The starting design was an 85-residue helical minibinder against a colicin D immunity protein domain-containing protein from Mycobacteriales.

Target: MAETNDSVGRMLAVYESAIRSFVVGSSSADDFEARFLALFKNDKYQVPGPEFDVLDSLFADVDDYVADPDLRNEVGGIGEQELRERARSVYSRLYGSIDGQR

Starting design: SNESPEELEEKVRAIRKVKAINTLYRKHVFQYPDLPIDLPELDDIIEEVVEEYEEDGVYEFTEEDIEEILEIVKEEVEEYLKAQQ

The binder sat on the target mainly through its first helix. Its Leu8, Lys11, Val12 and Ile15 covered target Leu71, Glu74 and Val75. Further along, its Lys19, Asn22, Arg26 and Lys27 faced the acidic target residues Asp56, Asp63 and Asp64, while its Tyr25 and Phe30 lay against target Lys41. All structures and outcomes here were computed, not measured in an assay.

## Design 1: I15V/N22Y/F30H

I15V/N22Y/F30H left predicted binding neither stronger nor weaker. On the first helix, Val15 still touched target Leu71 and Val75. Tyr22 gave up a hydrogen bond to target Asp63 but reached Leu37 and Lys41, while His30 left target Lys41 and Asn42 to hydrogen-bond with Gln46 and the Phe40 backbone. Gains and losses may have cancelled, and the start remained the running best.

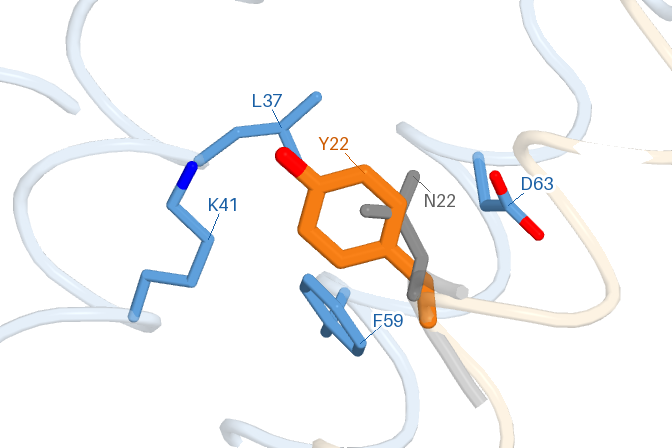
N22Y is shown with the old side chain gray, the new one orange, and target Leu37, Lys41, Phe59 and Asp63 blue. Dashes in these pictures mark polar contacts in a single prediction; the discussion ignores those that don't recur across predictions.

## Design 2: V12M/K27M/I37F

The V12M/K27M/I37F mutant was expected to bind less avidly than the running best. Val12 had touched target Val75, Lys27 had paired with target Asp56, and loop residue Ile37 had rested on target Lys44. The mutant could not be placed reliably, so the missing positive charge was only one possible cause.

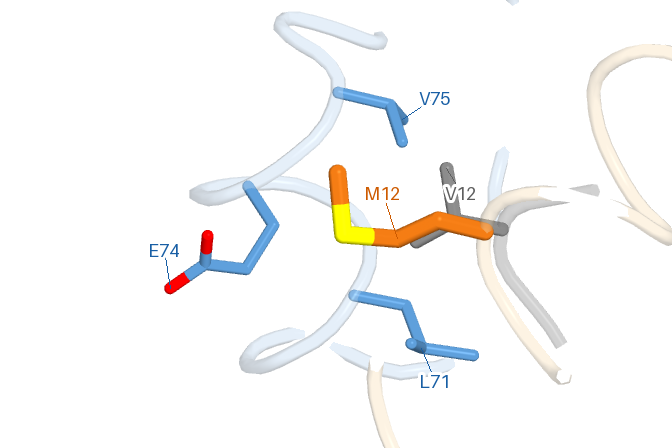
V12M is shown with target Leu71, Glu74 and Val75.

## Design 3: I72V

For I72V, the prediction was essentially unchanged affinity. Neither side chain at this third-helix position held a contact with the target. Binder Ile37 came off target Lys44 at no apparent cost, and the substitution was not kept.

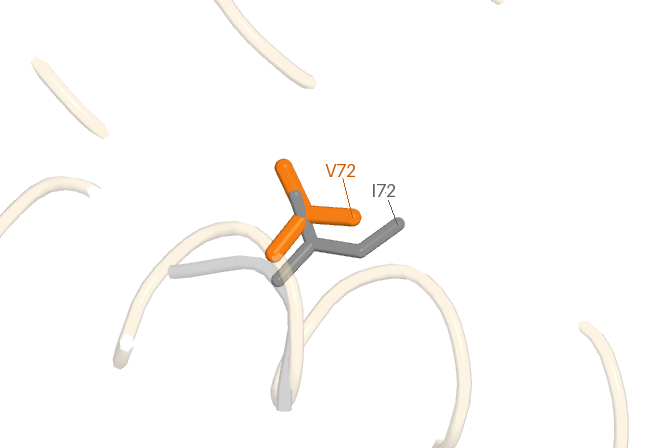
I72V is shown with no target residue near enough to draw.

## Design 4: V12E/K19G/F30L

V12E/K19G/F30L weakened predicted binding and left the binder's placement uncertain. It put a charge where Val12 had met hydrophobic target Val75, removed the lysine that paired with target Asp64, and replaced the ring beside target Lys41 and Asn42. Glycine also tends to destabilize helices. Any of these could have contributed.

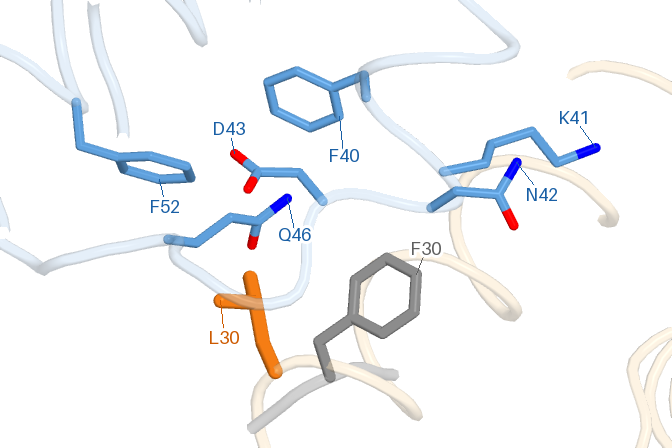
F30L, laid onto the earlier design's pose, is shown with target Phe40, Lys41, Asn42 and Gln46.

## Design 5: K19R

The K19R mutant was predicted to bind more avidly and became the running best. Midway along the first helix, Arg19 kept lysine's salt bridge to target Asp64 and added hydrogen bonds to the target backbone at Asp63, Asp64, Val75 and Gly76. Arginine's guanidinium group donates hydrogen bonds in several directions, which probably suited this cluster of carbonyls.

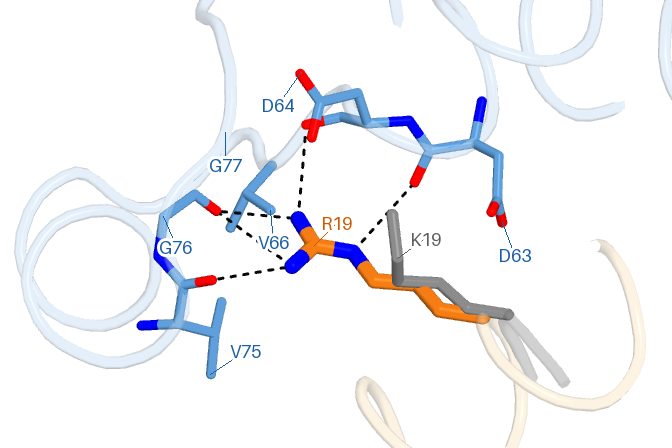
K19R is shown with target Asp63, Asp64, Val75 and Gly76.

## Design 6: E3Y/Q31F

For E3Y/Q31F, the computed outcome was a gain of affinity, and both substitutions were carried forward. In the binder's N-terminal loop, Glu3 had sat near the like charge of target Asp68. Tyr3 instead hydrogen-bonded to that aspartate and lay against target Leu71. Gln31 had grazed target Phe52, whereas Phe31 found no lasting partner, and binder Val29 picked up target Pro48. The contacts pointed toward Tyr3, though this pair alone could not separate the effects.

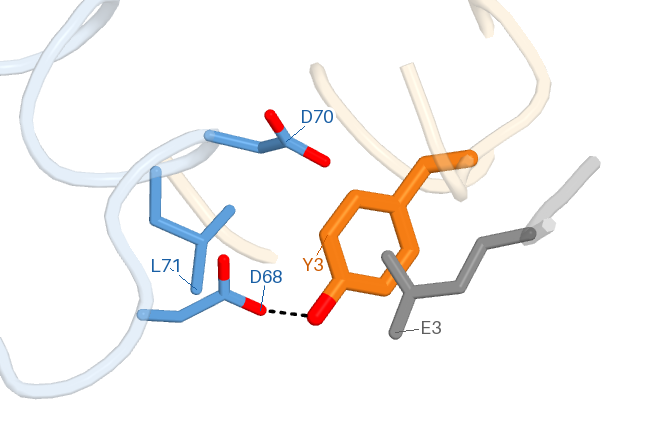
E3Y is shown with target Asp68, Asp70 and Leu71.

## Design 7: V12W

V12W made the binder less potent in the prediction. Trp12 still touched target Val75, but binder Ile15 lost that contact, and Arg19 lost its hydrogen bonds to the target backbone at Asp64 and Val75. The bulky indole probably crowded its neighbours out of position.

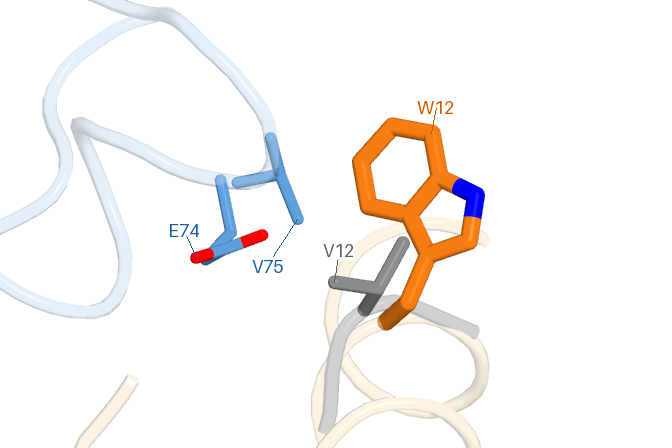
V12W is shown with target Glu74 and Val75.

## Design 8: Y3F/I15L/N22Y

The Y3F/I15L/N22Y mutant was expected to bind far less avidly than the running best. Lacking a hydroxyl, Phe3 lost the hydrogen bond to target Asp68, and neither it nor Leu15 reached target Leu71. Tyr22 left target Phe59 and Asp63 for Leu37. Binder Arg19 also lost the same backbone bonds as in design 7, so the damage may have been cumulative.

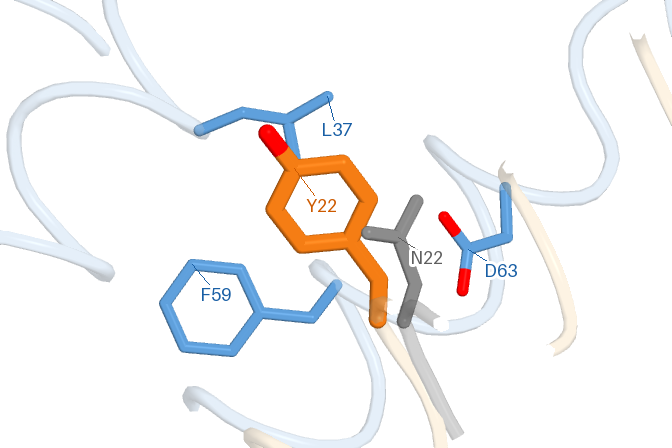
N22Y is shown with target Leu37, Phe59 and Asp63.

## Design 9: V18I

For V18I, modelled affinity stayed about the same, and the substitution was dropped. Both valine and isoleucine merely brushed target Asp63, suggesting that an extra carbon had little to fill. Contacts reshuffled around binder Arg19 and residues 29 to 31 without evident net effect.

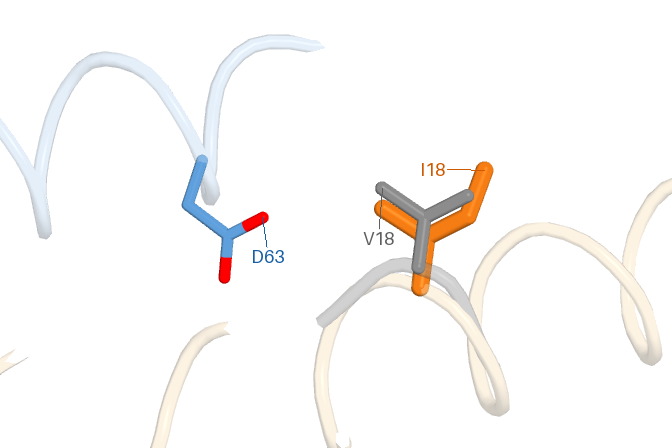
V18I is shown with target Asp63.

## Design 10: F30K

F30K strengthened predicted binding and joined the running best. By this stage Phe30, near the end of the first helix, only skimmed target Asp53. Lys30 formed a salt bridge with target Asp56, and binder Tyr25 gained contact with target Phe40, although binder Val29 left target Pro48. A cation plausibly suited this acidic patch better than a ring.

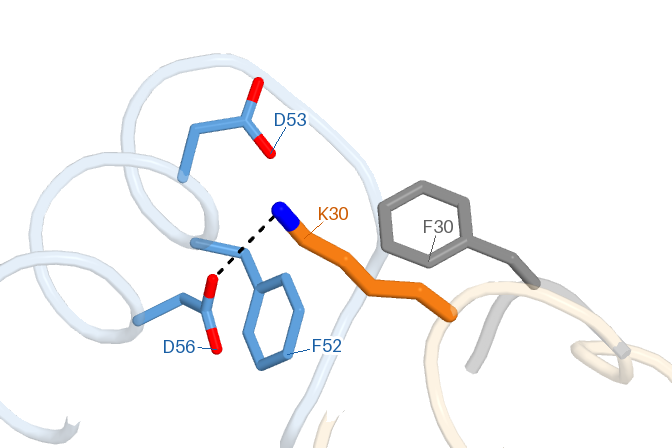
F30K is shown with target Phe52, Asp53 and Asp56.

## Design 11: L8G/R19V

The L8G/R19V mutant was predicted to bind much less avidly, and no dependable binding arrangement emerged. Glycine removed the side chain that had rested on target Glu74, and valine could replace neither Arg19's salt bridge to target Asp64 nor its hydrogen bonds. The share of each substitution remained unknown.

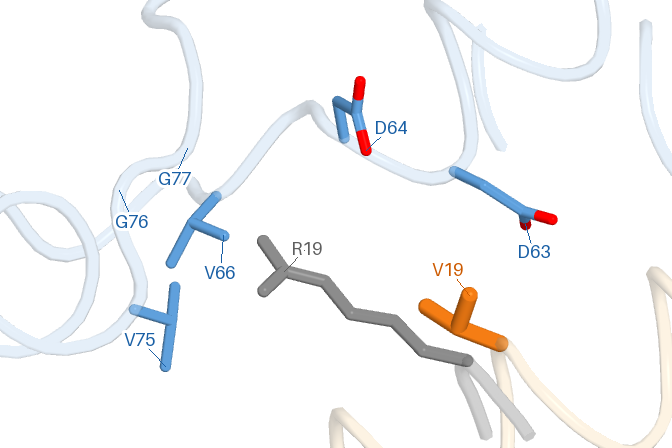
R19V is shown with target Asp63, Asp64, Val75 and Gly76.

## Design 12: Y25A

For Y25A, the predicted outcome was a large loss of affinity. Tyr25 had lain against target Phe40 and Lys41, and alanine reached neither. The salt bridge from binder Asp43, on the second helix, to target Lys41 also disappeared. The ring probably both covered nonpolar surface and helped position that lysine.

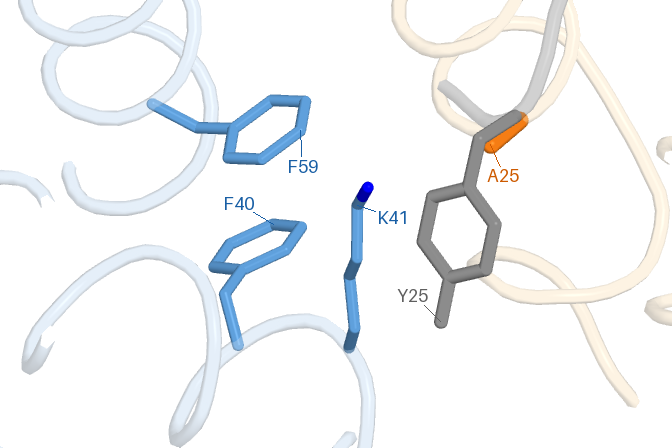
Y25A is shown with target Phe40, Lys41 and Phe59.

## Design 13: Y25W

Y25W lowered the binder's predicted potency. Trp25 kept target Lys41 but lost Phe40, and binder Asn22 no longer hydrogen-bonded to that lysine. Being aromatic was apparently not enough, as the larger ring seemed to fit this site poorly.

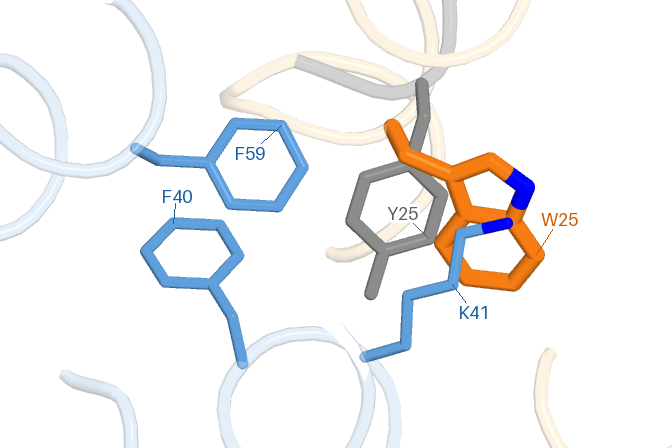
Y25W is shown with target Phe40, Lys41 and Phe59.

## Design 14: N22Y/T23H

The N22Y/T23H mutant was expected to bind far less avidly than the running best. Tyr22 touched target Leu37, Phe59 and Asp63 but lacked asparagine's hydrogen bonds to target Lys41 and Asp63. His23 lost threonine's glancing contact with target Asp63. The missing hydrogen bonds were a plausible cause, but N22Y was never tried alone and had also appeared in the neutral design 1, so context may have mattered.

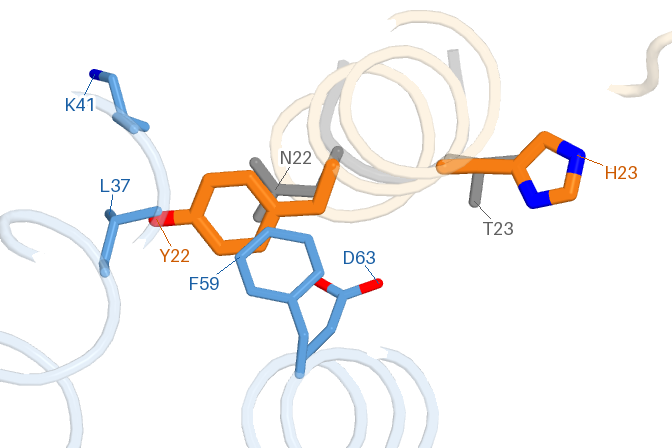
N22Y/T23H is shown with target Leu37, Lys41, Phe59 and Asp63.

## Design 15: Y3V

For Y3V, the computed outcome was a loss of affinity. Val3 kept none of tyrosine's contacts with target Asp68 and Leu71. Further away, binder Val12, Tyr25 and Asp43 lost interactions with target Glu74, Phe40 and Lys41, respectively. Since valine is also uncharged, Tyr3 apparently did more than relieve the original repulsion.

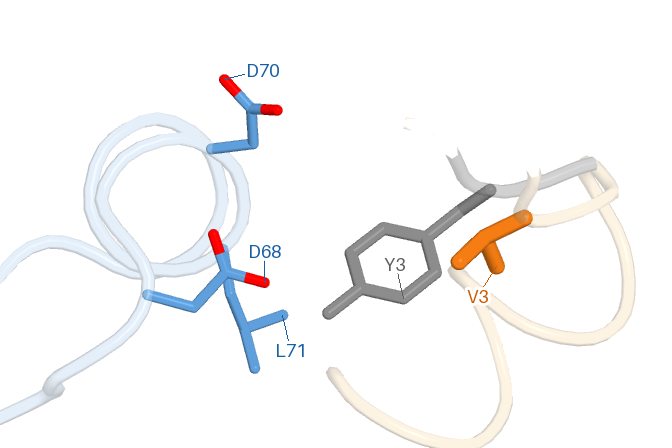
Y3V is shown with target Asp68, Asp70 and Leu71.

## Design 16: Y25F/F31Q/P36G

Y25F/F31Q/P36G raised predicted potency, and all three substitutions were kept. Phe25 lay against target Phe40 and Lys41 as tyrosine had, so the hydroxyl seemed dispensable. Binder position 31, now glutamine again, and loop position 36 had no persistent target contact before or after. The contacts did not explain the gain.

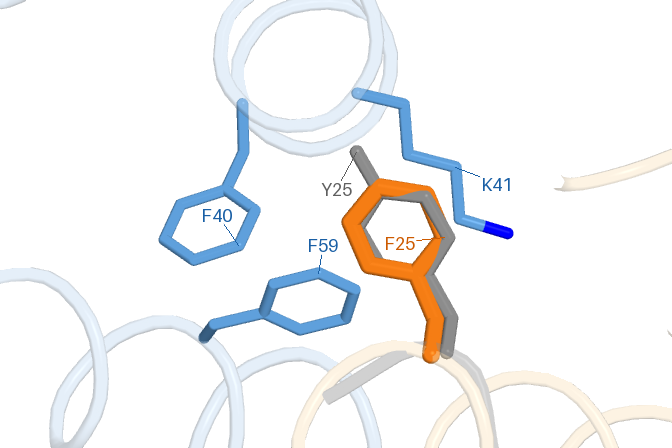
Y25F is shown with target Phe40, Lys41 and Phe59.

## Design 17: R16V/R26I/I37F

The R16V/R26I/I37F mutant was predicted to bind much less avidly, and it shifted on the target. Ile26 touched target Phe40 and Phe59 but lost arginine's salt bridge to Asp56. Val16 newly grazed target Val75, while Phe37 lost a faint contact with target Gln46. Removing two arginines from the partner of an acidic target probably hurt, though no substitution was isolated.

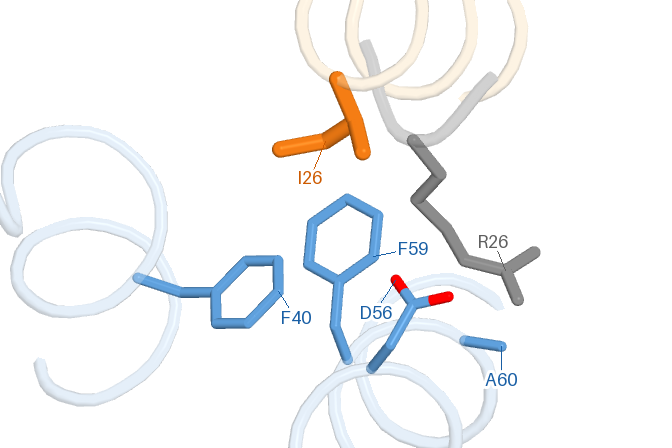
R26I is shown with target Phe40, Asp56, Phe59 and Ala60.

## The overall best

Design 16 was the overall best, carrying E3Y/K19R/Y25F/F30K/P36G, and was predicted to bind far better than the start.

Final sequence: SNYSPEELEEKVRAIRKVRAINTLFRKHVKQYPDLGIDLPELDDIIEEVVEEYEEDGVYEFTEEDIEEILEIVKEEVEEYLKAQQ

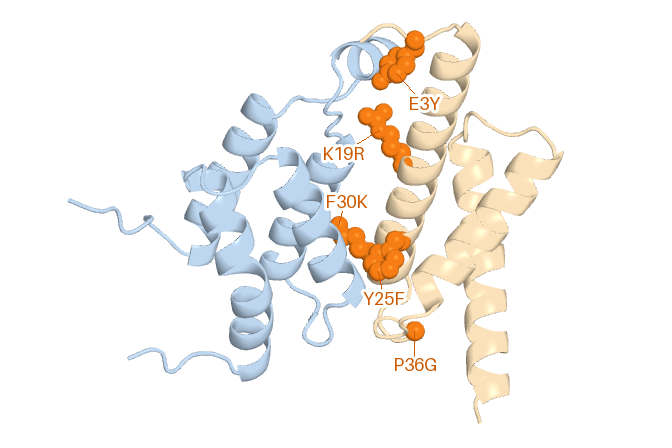
The final complex is shown with the target pale blue, the binder pale orange, and side chains that differ from the start as orange spheres.

The predictions favored a helix presenting cations and hydrogen-bond donors to the target's acidic face. In the confidently modelled final interface, binder Arg19 engaged target Asp64 and the nearby backbone, binder Arg26 and Lys30 paired with target Asp56, and binder Asn22 bridged target Lys41 and Asp63.

On either side, they favored closely fitted side chains: binder Val12 and Ile15 over target Val75, binder Tyr3 against target Asp68 and Leu71, and phenylalanine or tyrosine at binder position 25 against target Phe40 and Lys41.

They disfavored tryptophan at binder positions 12 and 25, and small side chains at 3 and 25. With less certainty, because the substitutions came in groups, they also argued against replacing Asn22 with tyrosine or removing the positive charge at positions 19, 26 and 27.